Client: What is the target, and where does the binder sit?

Consultant: The target is a PilZ domain-containing protein from Pseudomonas, possibly just one domain of it. The binder, a nanobody, sits against several strands and their neighbouring loops, including both ends of the target chain.

Client: Here is the target sequence: MSQTYQGTASVLLASRHLGVEPDECLNENVTVRLSESGTPTIARLEVDQPVQWPGHANHVEVRLPDGSVVKGVIVEINRQAEHAAWLTFSLDD

And this is the starting nanobody: EVQLVESGGGLVKPGGSLRLSCAASGRTISSKTMAWFRQAPGKEREFVSAISRRGGTFYADSVKGRFTISRDNAKNSLYLQMNSLRAEDTAVYYCAASERVPFQFIESNYDYWGQGTLVTVSS

The two are predicted to dock like this:
């Protein structure tokens, strides 16, 4: 019973390192596909539109319209030129 | 496996309060995301409130400010304090749990369910 979501969401991409102010890029009203990636502890986020990225992004937070939040540490990024990307992340509570 | 049993429902006048309990057995709830759903007669089951494994709380707009979700890991129990009750809150209330972080607060994303407890808000 894998989970998926397809629709609009808020996507926060961040570069977070100990002792440094976070570099965050908030992207509103992004069309996304959010799915489980192989195991229930890894999620995959796909975006079909350009989004703003911080340098060395390592954290993502996806806020869905019902107020639920899906977030965690980025494991892998694939940026398809300037207009499409996917990433996987380790789900945090 | 975890078994969930709700209690605390009853008849209450508008403006009144009730506290629902959900006792869990078989496994601890500390490792699970937990939620309350409700179902009024003739309607689909709807989200009321959720609490994450780390204690973050979420509420449907219709209950925000009136209901408070909490858990007591030592008693392996989930609670819903319901204040300022209205006729529209009349429903069977269900406790639910998931092994996973739910992407949305929808019925299909929860793995374990109680049998429900009836709350009736009537003059």
């Amino acid at each position: 019973m894998s989970q998926t979501y397809q629709g609009t969401a808020s996507v926060l991409l961040a570069s977070r390192h100990l002792g440094v102010e976070p570099d965050e890029c908030l992207n509103e009203n992004v069309t996304v596909r959010l799915s489980e990636s192989g195991t229930p502890t890894i999620a995959r986020l796909e975006v079909d539109q350009p989004v703003q990225w911080p340098g060395h992004a390592n954290h993502v937070e996806v806020r869905l319209p019902d107020g639920s939040v899906v977030k965690g540490v980025i494991v892998e990024i694939n940026r398809q030129a300037e207009h499409a990307a996917w990433l996987t992340f380790s789900l945090d509570d | 496996e975890v078994q969930l049993v709700e209690s605390g429902g009853g008849l209450v006048k508008p403006g009144g309060s009730l506290r629902l309990s959900c006792a869990a057995s078989g496994r601890t709830i500390s490792s699970k995301t937990m939620a309350w759903f409700r179902q009024a007669p003739g309607k689909e089951r709807e989200f009321v409130s959720a609490i994450s494994r780390r204690g973050g709380t979420f509420y449907a707009d219709s209950v925000k400010g009136r209901f408070t979700i909490s858990r007591d890991n030592a008693k392996n129990s989930l609670y819903l304090q319901m204040n300022s009750l209205r006729a529209e809150d009349t429903a069977v209330y269900y406790c639910a749990a998931s092994e996973r972080v739910p992407f949305q607060f929808i019925e299909s994303n929860y793995d374990y369910w109680g049998q429900g407890t009836l709350v009736t808000v009537s003059s």

How do they meet?

Consultant: All structures and binding outcomes here are computational estimates, with no measurement behind them. Numbering runs sequentially along each chain, without an antibody scheme.

In the binder's CDR3, Phe103 lies among the target's Leu34, Val70, Leu91 and their neighbours, while Arg100 forms a salt bridge with target Glu36. That loop's backbone hydrogen-bonds to target Gln3, Asp66 and Ser68. CDR2 meets the target's acidic tail, Asp92 and Asp93.

Client: With that as the baseline, how does a binder mutant with S52H and F103N fare?

Consultant: Predicted affinity decreases sharply. In the baseline, Ser52 hydrogen-bonds to target Asp93 and Phe103 covers a largely hydrophobic patch. The mutant has no reliable placement on the target. A small, polar asparagine probably suits that patch poorly, though either replacement could contribute.

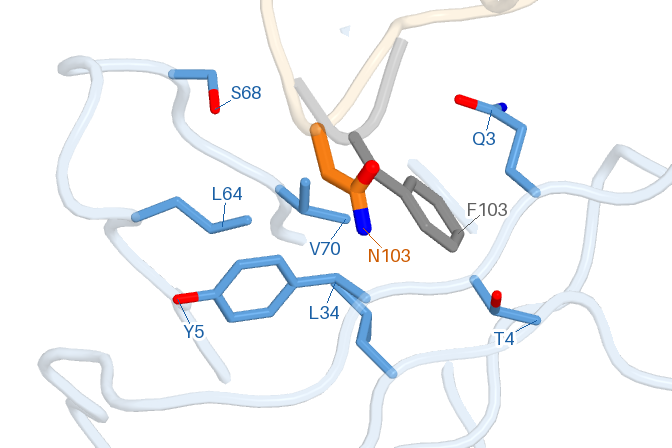
F103N is overlaid on the earlier pose near target Leu34 and Val70, with the old side chain gray, the new one orange and target residues blue. Throughout, dashed lines are the polar contacts of just the one model drawn; the text counts only contacts that most of the models share.

Client: What about R100F with F103W?

Consultant: This pair is predicted to be very harmful, and no convincing complex emerges. Phenylalanine cannot reproduce Arg100's salt bridge to target Glu36 or its hydrogen bond to the Met1 backbone. Tryptophan keeps position 103 aromatic but may be too bulky there.

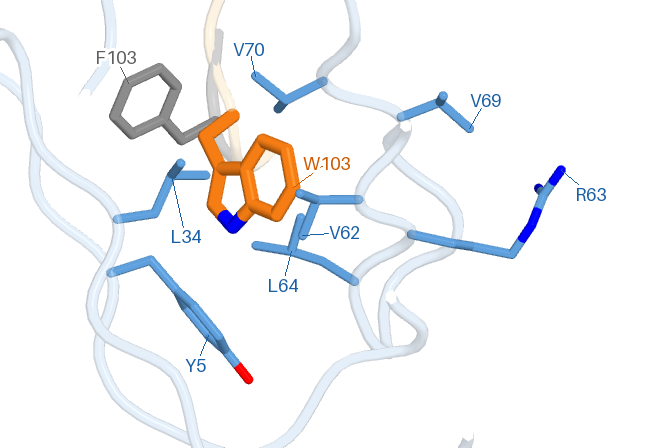
F103W is superimposed on the earlier pose beside target Tyr5, Leu34, Leu64 and Val70.

Client: And G56E with F58Y, in CDR2?

Consultant: The modelled interaction gets stronger. Gly56 has no consistent partner, whereas Glu56 forms a salt bridge with target Lys71. Phe58 only grazes target Gly67 and Val69, while Tyr58 rests against Val69. These gains apparently outweigh losses elsewhere, including hydrogen bonds from binder Ser52 and Arg54 to target Asp93. Both replacements enter the baseline.

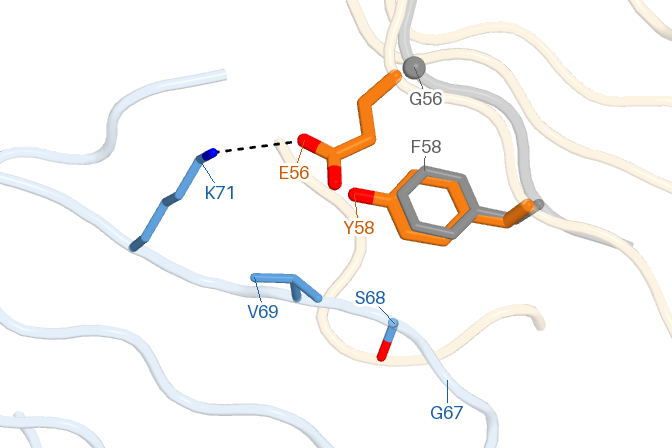
G56E and F58Y appear with target Gly67, Ser68, Val69 and Lys71.

Client: What happens with Y58N and P102V?

Consultant: The modelled interaction gets much weaker, and the binder's position becomes uncertain. Asparagine removes the ring that lies on target Val69. Binder Pro102 only brushes target Gln3, Ser68 and Val70, but proline restricts the backbone and may hold CDR3 in shape. The two effects cannot be separated here.

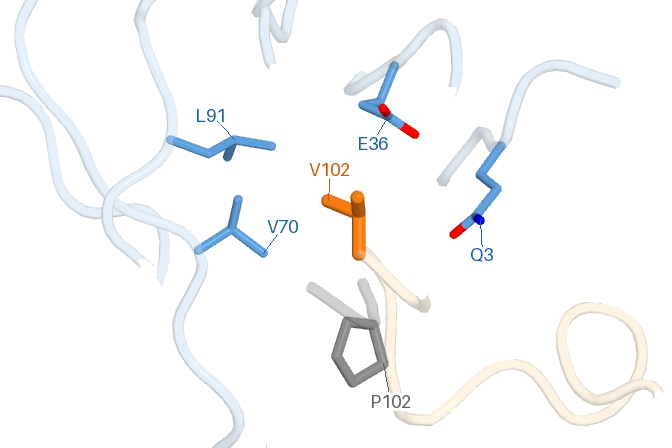
P102V is shown among target Gln3, Glu36, Val70 and Leu91.

Client: How about P102G with N109Q?

Consultant: Predicted affinity decreases greatly, with no dependable bound arrangement. Glycine could loosen CDR3, and the longer glutamine could disturb the hydrogen bond and packing that binder Asn109 makes with target Gln3.

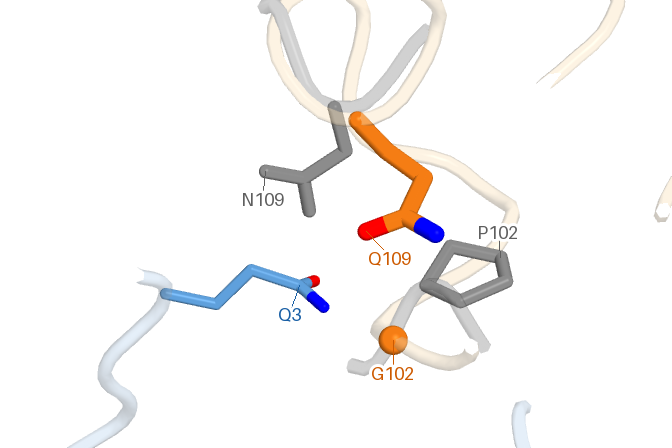
P102G and N109Q are laid over the earlier pose near target Gln3.

Client: What does R100I do alone?

Consultant: It is predicted to be harmful. Isoleucine lies against target Met1 and Gln3, but the salt bridge to Glu36, the hydrogen bond to the Met1 backbone and the contact with Pro40 disappear. Nonpolar packing seems a poor substitute for arginine's reach and charge.

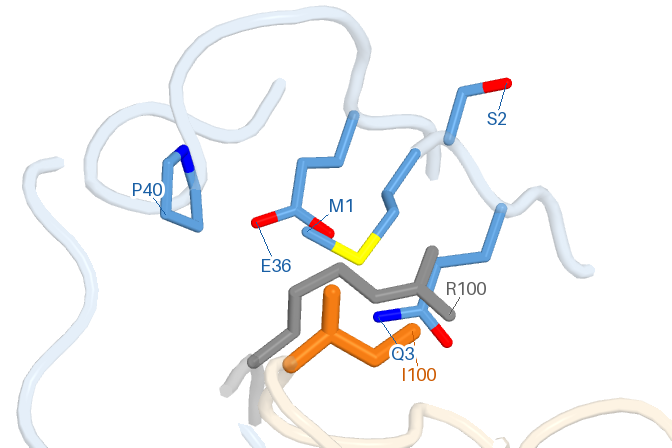
R100I is seen beside target Met1, Gln3, Glu36 and Pro40.

Client: And F105L, further along CDR3?

Consultant: The modelled interaction becomes far weaker. Phe105 rests on target Asp66 and Ser68, with its backbone hydrogen-bonded to Asp66, while the leucine mutant cannot be placed reliably. Since leucine is also hydrophobic, this single replacement suggests that the ring's size or flat shape matters.

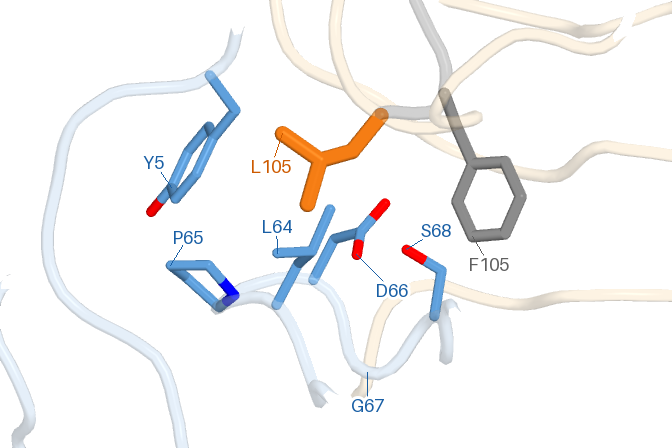
F105L is drawn with target Tyr5, Leu64, Asp66 and Ser68.

Client: What comes of Y58R with P102A?

Consultant: They are predicted to be very harmful together, leaving no trustworthy complex to inspect. A flexible, charged side chain replaces the ring on target Val69, and alanine lifts proline's constraint on CDR3. Either could be responsible.

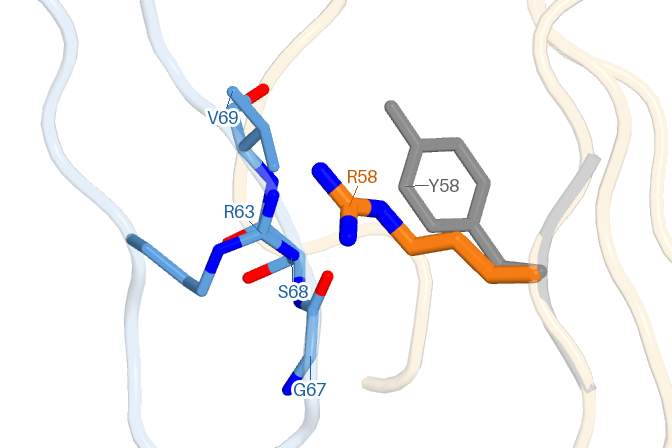
Y58R is mapped onto the earlier pose beside target Arg63, Gly67, Ser68 and Val69.

Client: How does S52K fare?

Consultant: Predicted affinity increases. In this baseline Ser52 hardly reaches target Asp93, whereas lysine lies against it and hydrogen-bonds to the backbone of target Val69. The extra length probably lets it span the gap. Elsewhere, binder Thr33 gains a hydrogen bond to Asp93, and Val101 and Phe103 settle against target Leu91, although Phe103 leaves target Glu36. Lys52 joins the baseline.

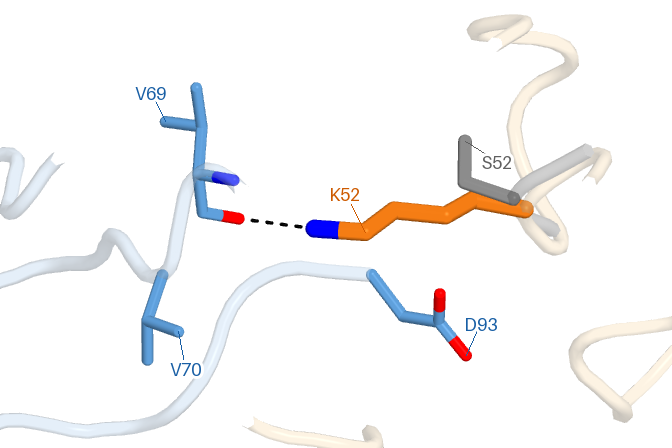
S52K is pictured with target Val69, Val70 and Asp93.

Client: What about T33V in CDR1, with V101F?

Consultant: The modelled interaction gets weaker. Valine lacks threonine's hydroxyl, and the hydrogen bond to target Asp93 goes. Phe101 keeps the same target partners as Val101, namely Gln3, Leu91 and Asp93, so its bulk adds no new ones. Binder Arg54 also loses its backbone bond with Asp93, and Phe103 its contact with Leu91, which may reflect crowding.

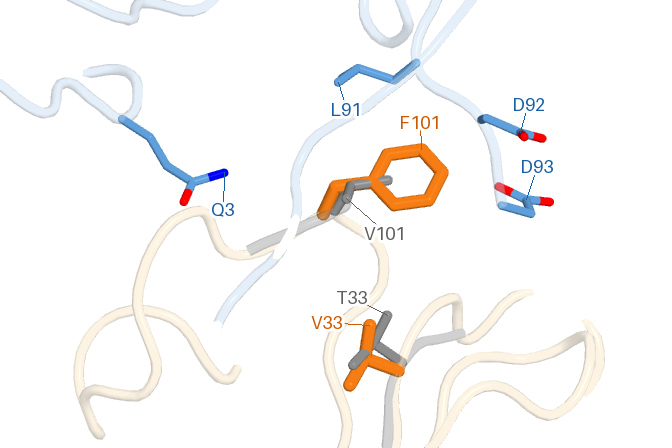
T33V and V101F are shown near target Gln3, Leu91, Asp92 and Asp93.

Client: And K52S with P102H?

Consultant: There is a large decrease in predicted affinity, and no clear binding position. Serine gives up lysine's reach to target Val69, yet the previous baseline forms a modelled complex with Ser52 and differs from this mutant only at 102. That implicates histidine, perhaps through its bulk or the loss of proline's rigidity.

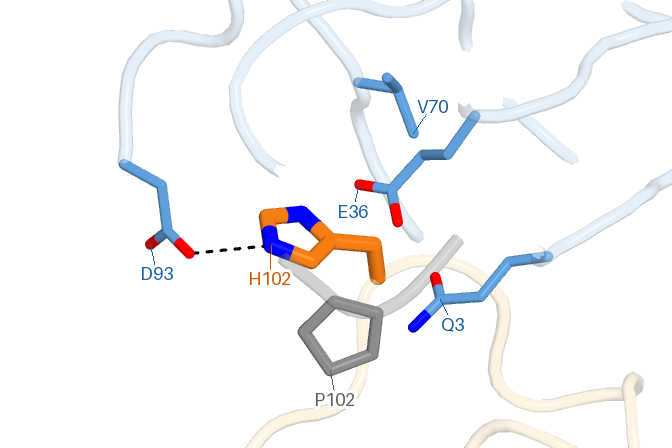
P102H appears among target Gln3, Glu36, Val70 and Asp93.

Client: What is the result of Y58S with F103M?

Consultant: The modelled interaction gets much weaker. Tyr58 now lies along target Gly67, Ser68 and Val69, and serine holds none of these contacts. Met103 keeps the backbone hydrogen bonds and stays on the patch, exchanging target Thr4 and Leu91 for Glu36 and Ala43. A flexible chain may fill that space less well than a ring, but the loss at 58 could matter as much.

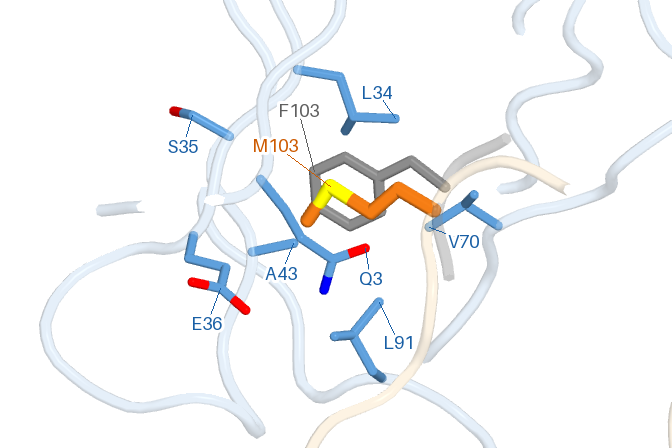
F103M is surrounded by target Leu34, Glu36, Ala43, Val70 and Leu91.

Client: How do R54H and F103I do?

Consultant: That mutant is predicted to be very harmful, and its placement is unresolved. Histidine is shorter than arginine and mostly neutral, so it is unlikely to keep the salt bridge to target Asp92. Branched isoleucine, though hydrophobic, may fit poorly where the flat ring of Phe103 sits.

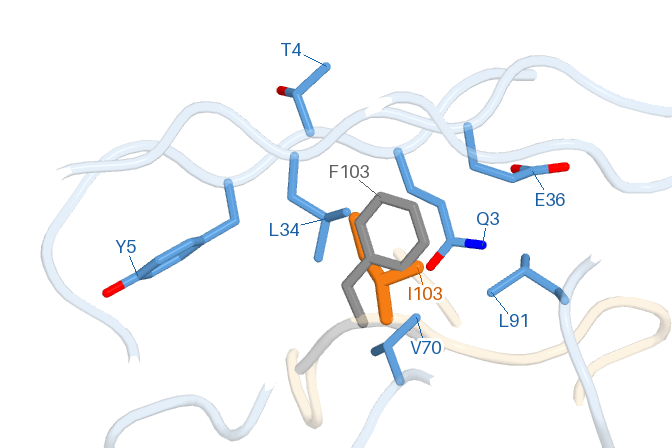
F103I is displayed with target Gln3, Leu34, Val70 and Leu91.

Client: And R54N by itself?

Consultant: It is predicted to be harmless, with about the same affinity. The salt bridge to target Asp92 goes, as do some contacts from binder Thr33, Lys52 and Tyr58. However, asparagine keeps the backbone-to-backbone bond with target Asp93 and adds a hydrogen bond to that residue's backbone. The charge at 54 therefore seems dispensable, though the baseline retains Arg54.

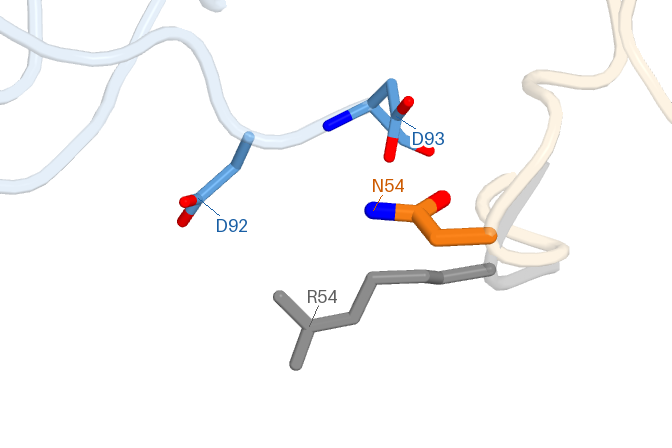
R54N sits beside target Asp92 and Asp93.

Client: What about K52R with R53N?

Consultant: Together they are predicted to be helpful. Arg52 keeps the hydrogen bond to the target's Val69 backbone and adds one to Ser68, while leaving Asp93. Asn53 still touches target Asp93, although the hydrogen bonds to it from binder positions 53 and 33 are lost. Arginine's broad, hydrogen-donating tip may suit the target strand, but neither replacement can be credited alone. Both pass into the baseline.

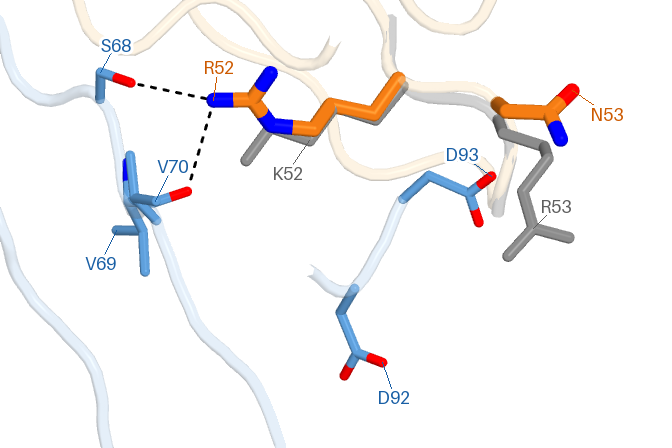
K52R and R53N are drawn with target Ser68, Val69, Asp92 and Asp93.

Client: How does R52Q with Y58F compare?

Consultant: Predicted affinity decreases. Glutamine only skims target Val69 and Asp93, making neither of arginine's hydrogen bonds. The ring at 58, without its hydroxyl, shifts from target Gly67 and Ser68 to Val69. A looser hold on this strand is a plausible cause.

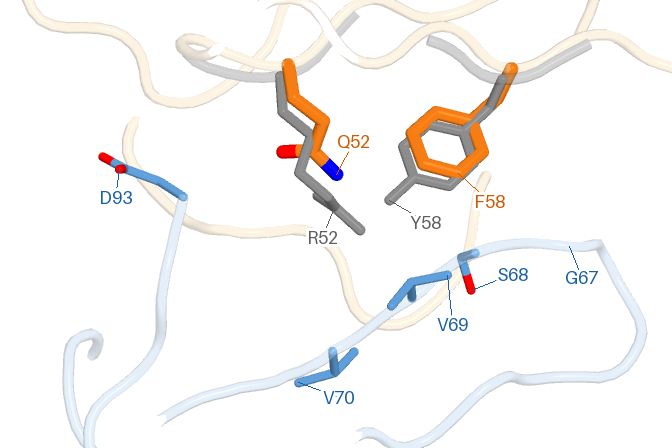
R52Q and Y58F appear alongside target Gly67, Ser68, Val69 and Asp93.

Client: And R54Y with R100Y?

Consultant: The modelled interaction gets far weaker. Tyr54 preserves arginine's backbone bond and packing with target Asp93. Tyr100, however, only leans on target Pro40, giving up the Glu36 salt bridge and the Met1 hydrogen bond. Position 100 is the likelier cause, in line with R100I, though Tyr54 may contribute.

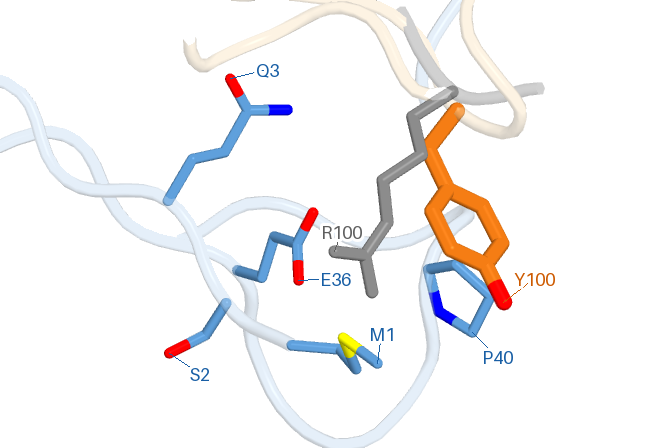
R100Y is shown near target Met1, Gln3, Glu36 and Pro40.

Client: Which design comes out best overall?

Consultant: The one carrying S52R, R53N, G56E and F58Y relative to the start. Its predicted interaction is far stronger than the starting nanobody's, and its interface is modelled with confidence.

Its sequence is: EVQLVESGGGLVKPGGSLRLSCAASGRTISSKTMAWFRQAPGKEREFVSAIRNRGETYYADSVKGRFTISRDNAKNSLYLQMNSLRAEDTAVYYCAASERVPFQFIESNYDYWGQGTLVTVSS

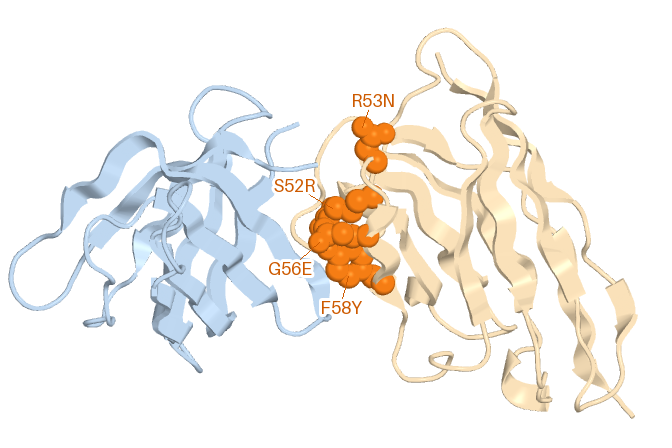
The whole final complex shows the target in pale blue, the binder in pale orange and the side chains that differ from the start as orange spheres.

Client: So what does this target want from a binder?

Consultant: The predictions favor a CDR3 that hydrogen-bonds through its backbone to target Gln3, Asp66 and Ser68. It places Phe103 on the patch around target Leu34, Val70 and Leu91, Phe105 against target Asp66 and Ser68, and the positive Arg100 beside target Glu36. Pro102 appears to support the loop despite making little contact. The case for Phe103 rests on paired replacements, so it is less direct than those for Arg100 and Phe105.

In CDR2, they favor engaging the target strand from Gly67 to Lys71, with a long, positive hydrogen-bond donor at 52, an acid at 56 and tyrosine at 58. Binder positions 53 and 54 stay against the acidic tail, but each can accept a neutral asparagine.

They disfavor uncharged hydrophobic or aromatic residues at 100 and leucine at 105, along with combinations that replace Pro102 or Phe103 or remove the ring at 58.